# Substitutions in a minibinder against YbeY

The target is the endoribonuclease YbeY from Similichlamydia.

Target sequence: MLLVTVENSQRDLVLCFRDLPTLVKRVLREVRVSASSVTLYFADIESICQLHAQFFGDPFPTDCISFPLHDHCSPPFRCSLLGEIFICPRTAVDYAQEKGKDPYEEVLLYLVHGLLHLSGFEDQSSKGRDAMLLKQEKIVSILLEQNLTLKPKVRVETLSESFSLLRI

Starting binder sequence: MSESFSVKFYFPEDDGDIVLIIDEDDEENKEEAIEALLQIILYLLKDDDDDNDDVIRYLLRKIERILRKQ

The predicted pose of the binder on its target:
């Protein structure tokens, strides 16, 4: 069982979160990681700049920030709390508009990148960066082929909201 | 008033996974978010899995944070 907690404080891109457990588990399977919980924050640009300044001393916008909540250094591993990922959809929208790309593919890339960081991948060294880029591209391709994205489904899903509580 | 629904649960039929969605921009959501977090905690308490203890403590810290923002 995987719990995905989403905290959404932005309105720059309309996102669908319904498939997130399947999406996250598909990513973690590729890197041989399993977890009981992950938290995703979809933040507005002001919030992510404030967080970036607080923890990294750099107030400029960034695409995502990851905070591991476990001590594992590399796959394979199992943990209870994978960690927290802050994603800025505004950065993805701006980049996609500039490059003529799909903002939903860019946000997906940010999410995959964050999950790899929580899984122990690093991109500070040249070798680590090359390995991480190759893994990201493979995983994004798999997710796109399986239609595991953050893109709203055709209209019907975006017109209704419903709760379904697990009966205990 | 194009408000999105502020707290949602999805319980996919495969694997028993849960998605909890919280929209923190809406002050009306605090009580609903706490109730949702408590229901997930109660579900995890019935499931005798050691991994659940860490998740429960994490969710309790989320509730505390929500309460302290008043």
């Amino acid at each position: 069982m995987l719990l995905v907690t989403v905290e959404n404080s932005q309105r720059d891109l309309v996102l669908c979160f319904r498939d997130l457990p399947t999406l996250v588990k598909r990513v973690l399977r590729e890197v041989r990681v399993s977890a009981s919980s992950v938290t995703l924050y979809f933040a507005d640009i002001e919030s992510i700049c404030q967080l970036h300044a607080q923890f990294f001393g750099d107030p400029f916008p960034t695409d995502c920030i990851s905070f591991p909540l476990h001590d594992h250094c590399s796959p394979p591993f199992r943990c209870s709390l994978l960690g927290e990922i802050f994603i800025c959809p505004r950065t993805a929208v701006d980049y996609a508009q500039e490059k003529g790309k799909d903002p939903y593919e860019e946000v997906l890339l940010y999410l995959v990148h964050g999950l790899l960081h929580l899984s122990g991948f690093e991109d500070q060294s040249s070798k680590g960066r090359d390995a991480m880029l190759l893994k990201q591209e493979k995983i994004v391709s798999i997710l796109l082929e399986q239609n595991l994205t953050l893109k709203p489904k055709v209209r019907v899903e975006t017109l209704s909201e419903s709760f379904s509580l697990l009966r205990i | 008033m194009s408000e999105s629904f502020s707290v949602k649960f999805y319980f996919p039929e495969d694997d028993g996974d849960i998605v909890l969605i919280i929209d923190e921009d809406d002050e009306e959501n605090k009580e609903e978010a706490i109730e949702a977090l408590l229901q997930i905690i109660l579900y995890l308490l019935k499931d005798d899995d050691d991994d659940n203890d860490d998740v429960i403590r994490y969710l309790l810290r989320k509730i505390e944070r929500i309460l302290r923002k008043q």

All structures and outcomes here are computed predictions, and none has been tested experimentally.

## Design 1: F11H

Binder Phe11, in a loop, rests against target Leu166. F11H is predicted to render the binder far less sticky than the starting design, which remains the current lead. His11 holds no lasting contact, probably because its polar ring is a poorer partner for leucine.

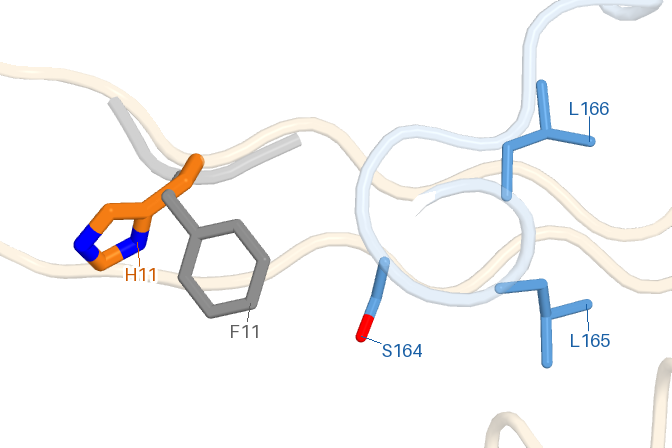
F11H beside target Ser164, Leu165 and Leu166, with the old side chain gray, the new one orange and target residues blue. These views use one predicted model apiece and draw its polar contacts as dashes; the discussion ignores those that don't recur across predictions.

## Design 2: E35K

Binder Glu35, in the first helix, does not engage the target. The E35K variant's predicted binding parallels the current lead's, and it is set aside. Lys35 also stays clear of the target, which likely explains why reversing the charge matters little.

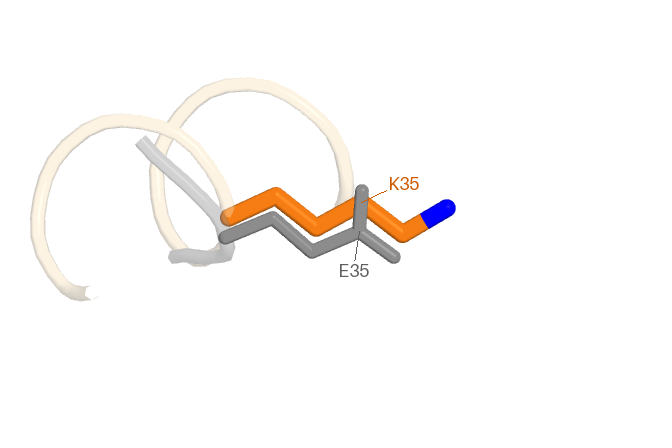
E35K, with no target residue near enough to draw.

## Design 3: L59K

Binder Leu59, in the second helix, lies against target Leu3. The L59K variant is expected to bind far more weakly than the current lead and is dropped. Lys59 hydrogen-bonds to target Thr5, but the Leu3 contact goes, as do the hydrogen bonds from binder Tyr58 to target Thr39 and binder Lys62 to target Tyr41. A charge in this hydrophobic spot seems to unsettle its neighbors.

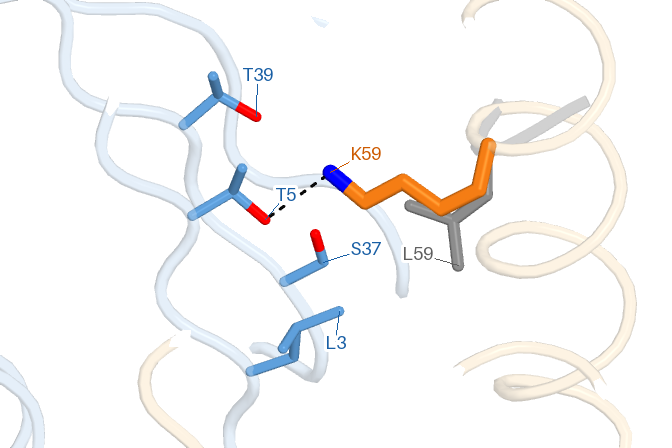
L59K with target Leu3, Thr5, Ser37 and Thr39.

## Design 4: D54E

Binder Asp54, in the second helix, touches and hydrogen-bonds to target Ser80. With D54E, the binder is a predicted hit comparable to the current lead, which stays. Glu54 preserves both interactions and reaches target Leu81, so either acid appears adequate.

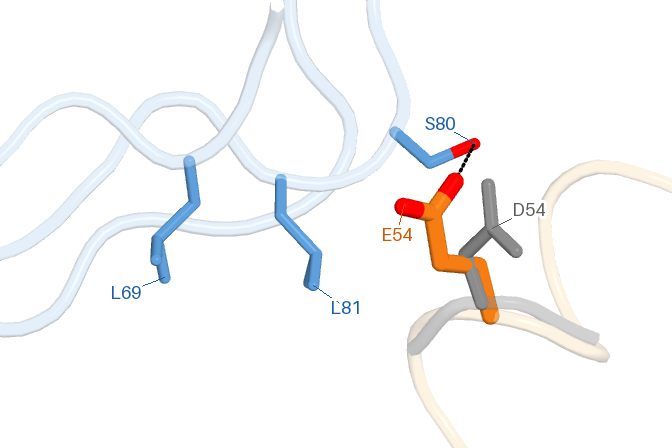
D54E with target Leu69, Ser80 and Leu81.

## Design 5: E24R

Binder Glu24, in the loop after the second strand, sits near the like charge of target Glu7. Put simply, E24R is modelled to leave the binder sticking about as before, and it is not kept. Arg24 forms a backbone hydrogen bond with target Asn8, and binder Leu44 meets target Met1. The repulsion it removes probably costs little.

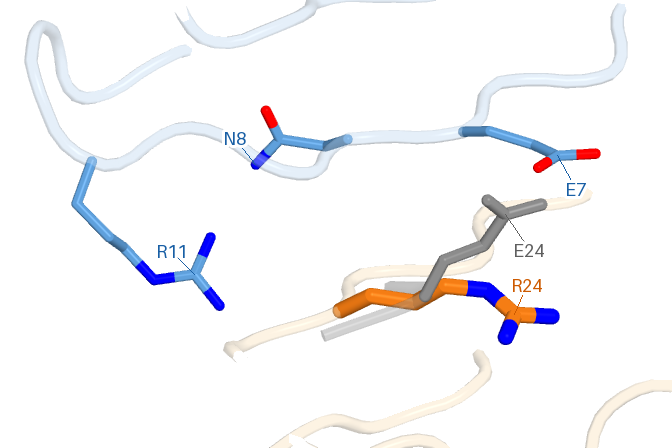
E24R with target Glu7, Asn8 and Arg11.

## Design 6: Y58R

Binder Tyr58, in the second helix, hydrogen-bonds to target Thr39 and Glu84 and nestles against Leu69, Leu81 and Glu84. Incorporating Y58R is predicted to reduce affinity sharply, so the current lead stands. The variant cannot be placed reliably on the target. A charged side chain may fit poorly between the leucines.

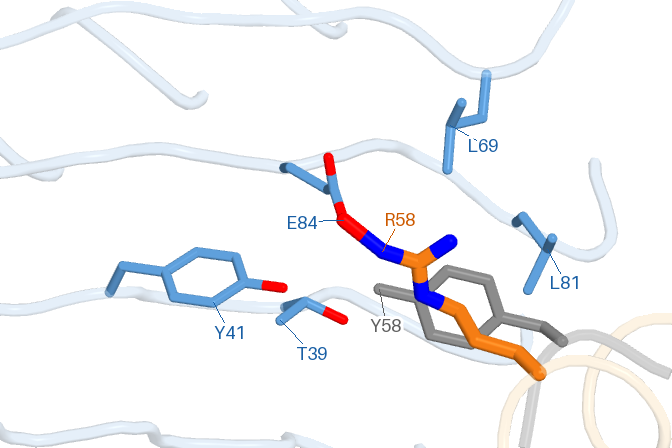
Y58R with target Thr39, Tyr41, Leu69, Leu81 and Glu84.

## Design 7: V19L+I40V+D51E

Binder Val19, in the second strand, touches target Pro21, and Ile40, in the first helix, touches target Leu3. Asp51, in the second helix, has a salt bridge to target Arg78 and a hydrogen bond to Ser80. V19L+I40V+D51E renders the binder stickier in the prediction and becomes the current lead.

Leu19 spreads across target Val4, Phe17, Arg18 and Pro21, while binder Tyr10 loses Arg18. Val40 retains target Leu3. Glu51 lies along target Arg78, keeps the salt bridge and hydrogen-bonds to Ser36 instead of Ser80. Fuller hydrophobic coverage by Leu19 is a plausible reason, though no substitution is tested alone.

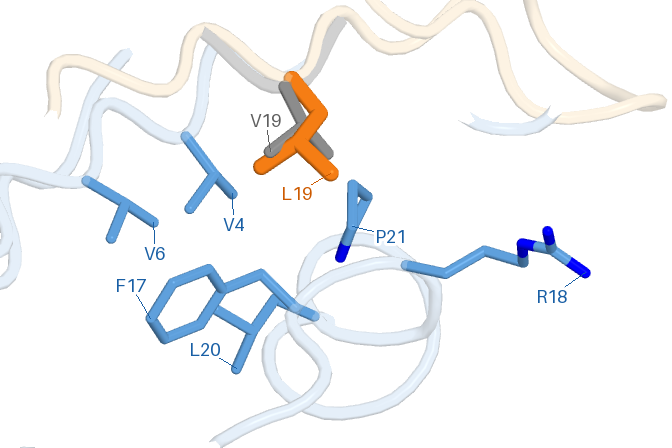
V19L with target Val4, Val6, Phe17, Arg18, Leu20 and Pro21.

## Design 8: D25N

In the current lead, binder loop residue Asp25 leans on target Arg11 and forms a salt bridge with it. The D25N variant's computed binding parallels the lead's, and it is not adopted. Asn25 still touches Arg11 and hydrogen-bonds to it, while binder Leu19 loses target Phe17. The charge seems dispensable.

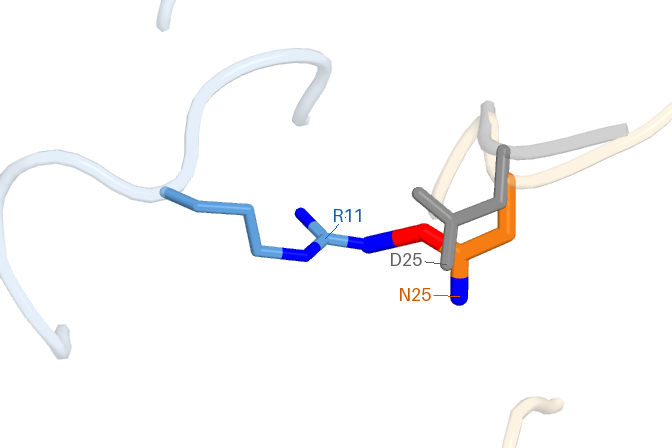
D25N with target Arg11.

## Design 9: F9V

Binder Phe9, in the first strand, only grazes target Leu166 in the current lead. The F9V variant is expected to bind more strongly and takes over as the current lead. Val9 makes no persistent target contact; binder Glu24 gains target Ser9, and binder Leu19 loses target Phe17. These contacts do not clearly explain the gain, although valine's preference for strands might help the fold.

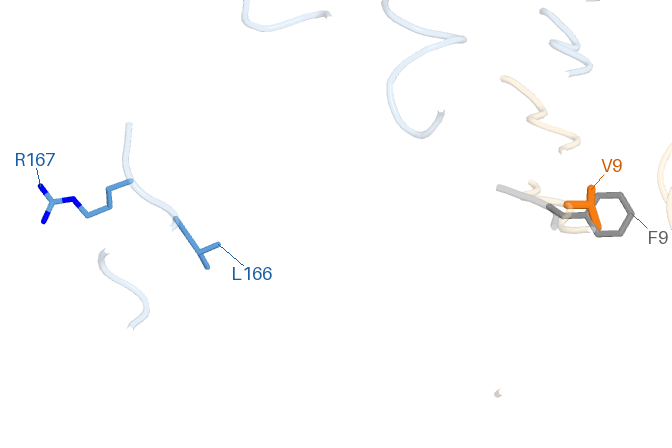
F9V with target Leu166 and Arg167.

## Design 10: E13P

Binder Glu13 sits in a loop with no regular target partner. With E13P, the binder is a predicted hit comparable to the current lead, which is retained. Pro13 has no partner either, and the loop apparently tolerates its rigidity.

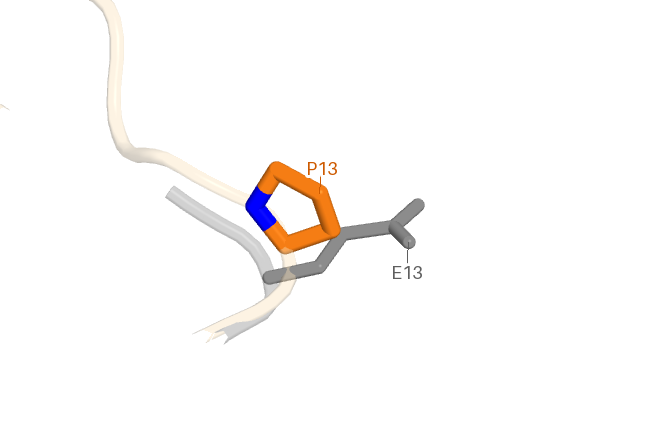
E13P, with no target residue within drawing range.

## Design 11: D25K+V55L+Y58W

Binder Asp25 now just brushes target Arg11, and Val55, in the second helix, rests on target Ser36 and Ser37. Binder Tyr58 hydrogen-bonds to target Thr39 and Glu84 beside Leu69 and Leu81. In short, D25K+V55L+Y58W is predicted to make the binder stick less tightly than the current lead, and it is discarded.

Lys25 touches target Arg11, and Leu55 adds target Leu3 and Leu81. Trp58 touches target Thr39 and Leu81 without the tyrosine's hydrogen bonds. Binder Asp54 loses target Ser80, and binder Glu51 no longer lies along Arg78. Two bulkier residues may crowd this helix face, though their effects cannot be separated.

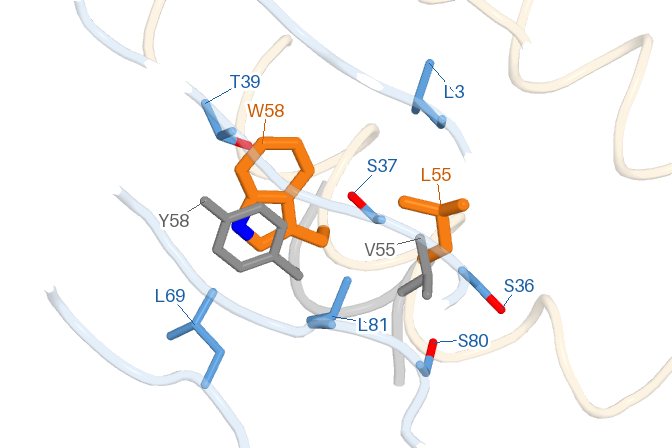
Y58W and V55L with target Leu3, Ser36, Ser37, Thr39, Leu69, Ser80 and Leu81.

## Design 12: L19I+D25N+Y58M

Binder Leu19 covers target Val4, Arg18 and Pro21, Asp25 skims target Arg11, and Tyr58 has its contacts around target Thr39 and Glu84. Incorporating L19I+D25N+Y58M is predicted to reduce affinity, leaving the current lead in place.

Ile19 touches target Phe17 and Pro21, Asn25 disengages, and Met58 keeps only target Leu81. Binder Asp23 gains target Asn8, but binder Glu24 loses Ser9 and binder Asp54 loses its hydrogen bond to Ser80. Since D25N alone was neutral earlier, suspicion falls on positions 19 and 58.

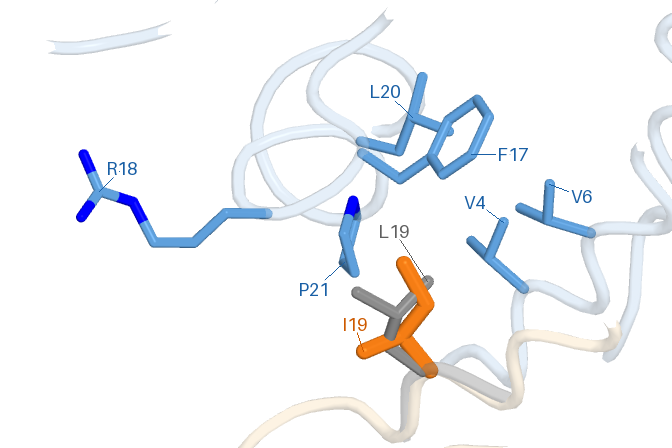
L19I with target Val4, Val6, Phe17, Arg18, Leu20 and Pro21.

## Design 13: L19V+D25N+D54E

Binder Leu19 spans target Val4, Arg18 and Pro21, Asp25 is at the fringe of target Arg11, and Asp54 hydrogen-bonds to target Ser80. L19V+D25N+D54E renders the modelled binder less sticky than the current lead and is not kept.

Val19 reaches only target Pro21, Asn25 touches Arg11, and Glu54 touches Ser80 and Leu81 without the hydrogen bond. Binder Glu51 gains a backbone hydrogen bond with target Ser80, while binder Ile18 and Val55 lose target Met1 and Ser36, respectively. D25N and D54E were each neutral in earlier leads, so shortening Leu19 is the likeliest cause.

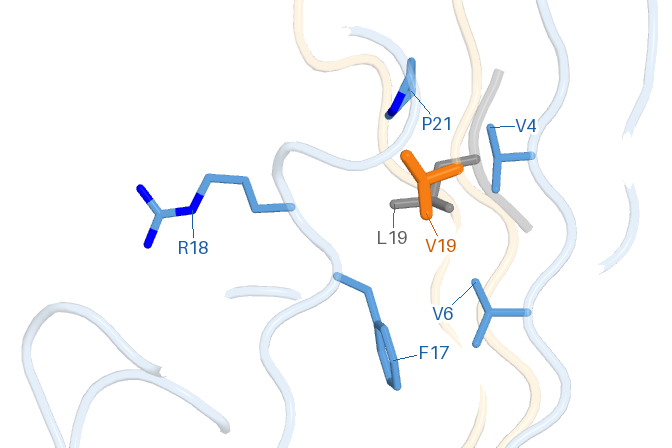
L19V with target Val4, Val6, Phe17, Arg18 and Pro21.

## Design 14: L19Y+D23V+D25V

Binder Leu19 sits on target Val4, Arg18 and Pro21. Asp23, in the same strand, forms a salt bridge with target Arg11, which binder Asp25 grazes. The L19Y+D23V+D25V variant's predicted binding falls far below the current lead's, and it is dropped.

The binder shifts on the target. Tyr19 touches target Phe17 and Pro21, Val23 only skims Glu7 and Asn8, and Val25 is unengaged. Binder Glu24 and Glu51 no longer rest on target Ser9 and Arg78, respectively. Both the bulky ring and the lost salt bridge could contribute.

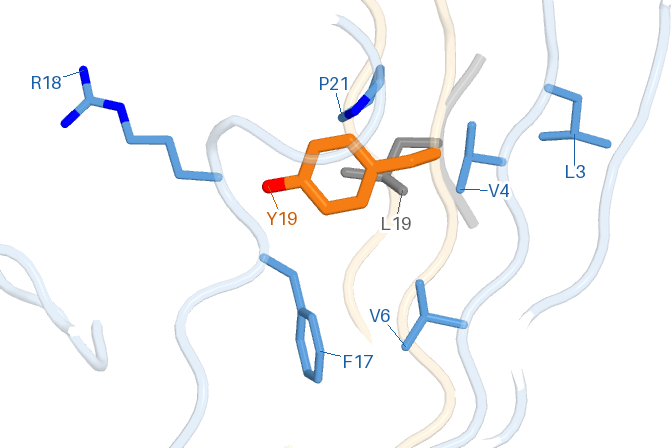
L19Y with target Leu3, Val4, Val6, Phe17, Arg18 and Pro21.

## Design 15: L19N+L44R+K62V

Binder Leu19 contacts target Val4, Arg18 and Pro21, and Leu44, in the first helix, contacts target Met1. Lys62, in the second helix, has a salt bridge to target Glu7 and a hydrogen bond to Tyr41. The L19N+L44R+K62V variant is expected to bind far more weakly, so the current lead holds. No dependable binding arrangement emerges. Making hydrophobic positions polar and removing the lysine's charge could each be responsible.

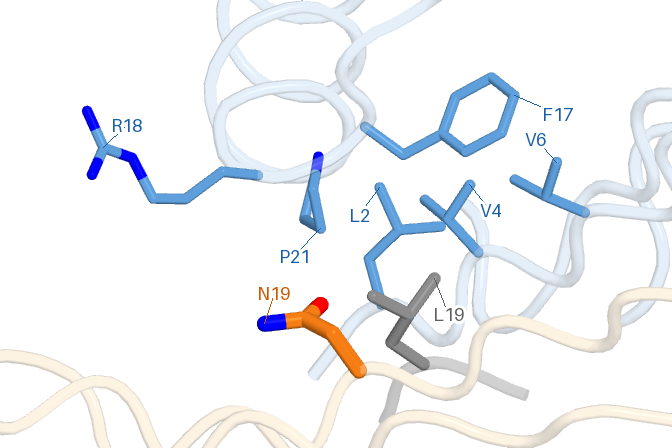
L19N with target Leu2, Val4, Val6, Phe17, Arg18 and Pro21.

## Design 16: E35K

Binder Glu35 still has no target partner in the current lead. With E35K, the binder is a predicted hit comparable to that lead and is not carried forward. Lys35 again finds nothing to hold, suggesting that this position lies outside the interface.

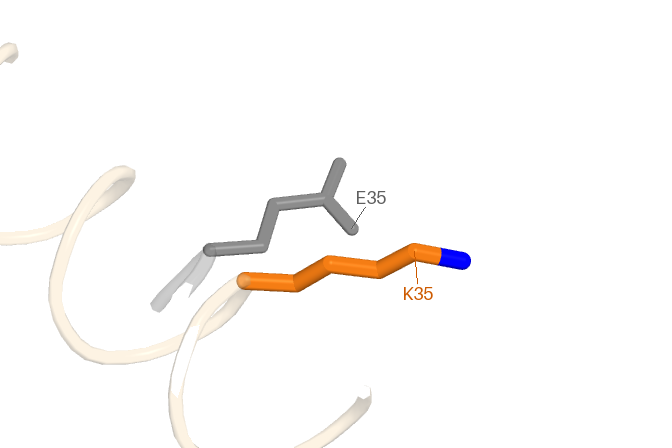
E35K, with no target residue close enough to show.

## Design 17: E24I

Binder Glu24, near target Glu7, now touches target Ser9 and shares a backbone hydrogen bond with Asn8. Simply put, E24I is predicted to leave the binder sticking much as before, and the current lead stays. Ile24 keeps the Asn8 and Ser9 interactions, so the backbone seems to matter more than the side chain.

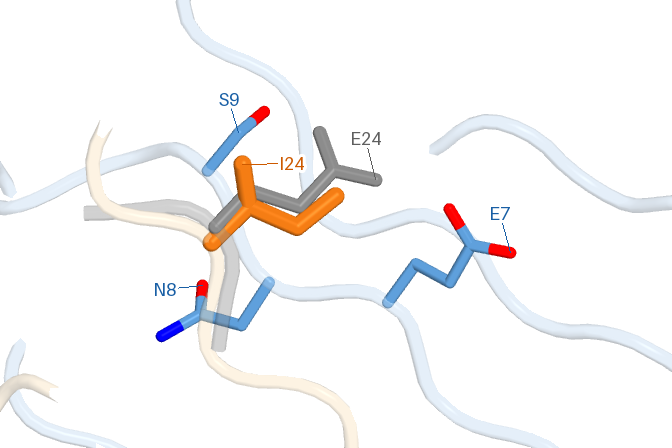
E24I with target Glu7, Asn8 and Ser9.

## Design 18: K8R+E24K+Y58M

Binder Lys8, in the first strand, does not engage the target. Binder Glu24 contacts target Asn8 and Ser9, and Tyr58 bonds to target Thr39 and Glu84 beside Leu69 and Leu81. Incorporating K8R+E24K+Y58M leaves predicted affinity about the same, and the current lead is retained.

Arg8 brushes target Ser164. Lys24 keeps target Asn8 and Ser9 and adds a backbone hydrogen bond with Arg11, while Met58 holds only Leu81. Either methionine is tolerated or the other substitutions offset it, so the tyrosine's hydrogen bonds appear not to be essential.

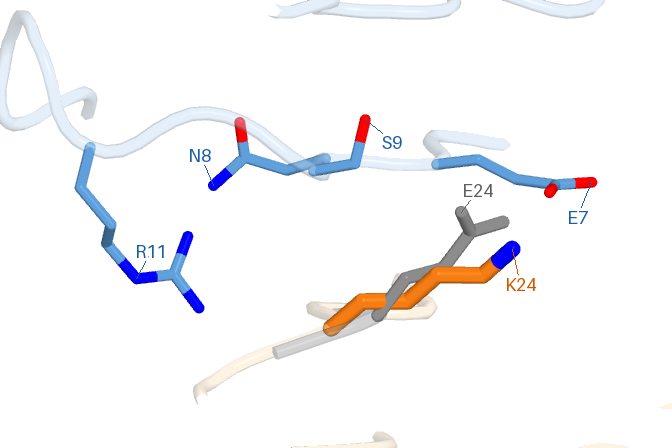
E24K with target Glu7, Asn8, Ser9 and Arg11.

## Design 19: I21K+E51R+V55N

Binder Ile21, in the second strand, rests on target Phe17. Binder Glu51 forms a salt bridge with target Arg78, and Val55 touches target Ser36 and Ser37. I21K+E51R+V55N is predicted to render the binder far less sticky than the current lead and is discarded. Its position on the target is uncertain. Arg51 may repel target Arg78, and the other substitutions remove hydrophobic surface, but the blame cannot be divided.

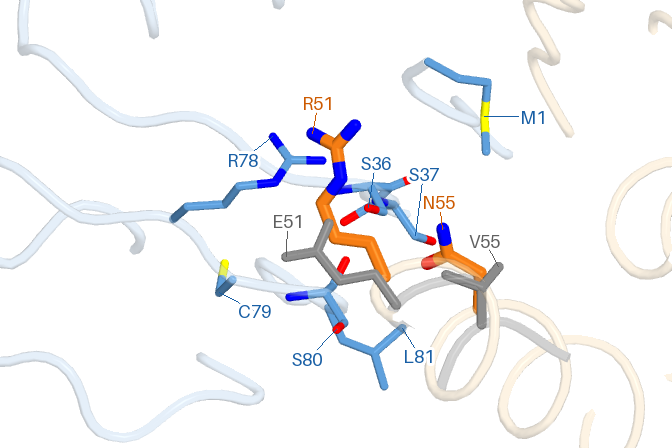
V55N and E51R, laid onto the earlier design's pose, with target Met1, Ser36, Ser37, Arg78, Cys79, Ser80 and Leu81.

## The final design

The best design overall is design 9, carrying F9V+V19L+I40V+D51E. It is predicted to bind far better than the starting design, with a confidently modelled interface.

Final binder sequence: MSESFSVKVYFPEDDGDILLIIDEDDEENKEEAIEALLQVILYLLKDDDDENDDVIRYLLRKIERILRKQ

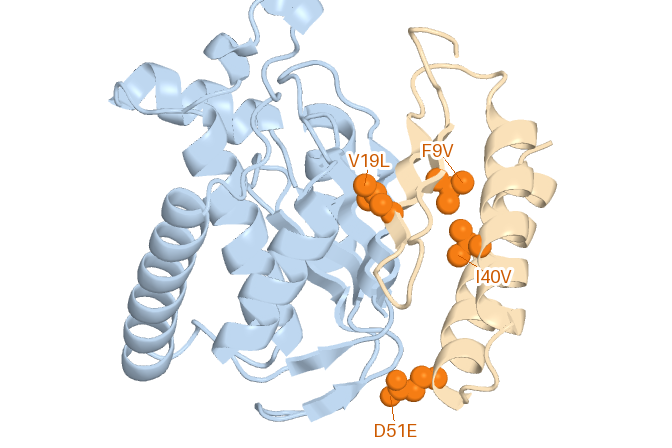
The final complex, with the target pale blue, the binder pale orange and side chains that differ from the start as orange spheres.

## What the target wants from a binder

The predictions favor a binder strand paired with the target's N-terminal strand, with backbone hydrogen bonds from binder Ile18, Leu20, Ile22 and Glu24 to target Leu2, Val4, Val6 and Asn8. Leucine is favored at binder position 19, over target Val4, Arg18 and Pro21, with hydrophobic Ile21 against target Phe17. Flanking acids, binder Asp17 and Asp23, meet target Lys25 and Arg11.

On the helices, the predictions favor hydrophobic binder residues at 40 and 59 against target Leu3, at 44 against Met1, and a compact one at 55. Tyrosine suits position 58, though methionine can be accommodated. The favored polar partners are an acid at 51 for target Arg78, an acid at 54 for Ser80, and lysine at 62 for Glu7 and Tyr41. Several of these preferences rest only on modelled contacts or combined substitutions.

Binder positions 13, 24, 25 and 35 appear tolerant, and valine is favored over phenylalanine at 9. The predictions argue most clearly against arginine at 58, lysine at 59 and histidine at 11, although Phe11's contact is seen in the starting interface rather than the final one. Replacing Leu19 also looks unwise, since every combination that does so is predicted to bind more weakly.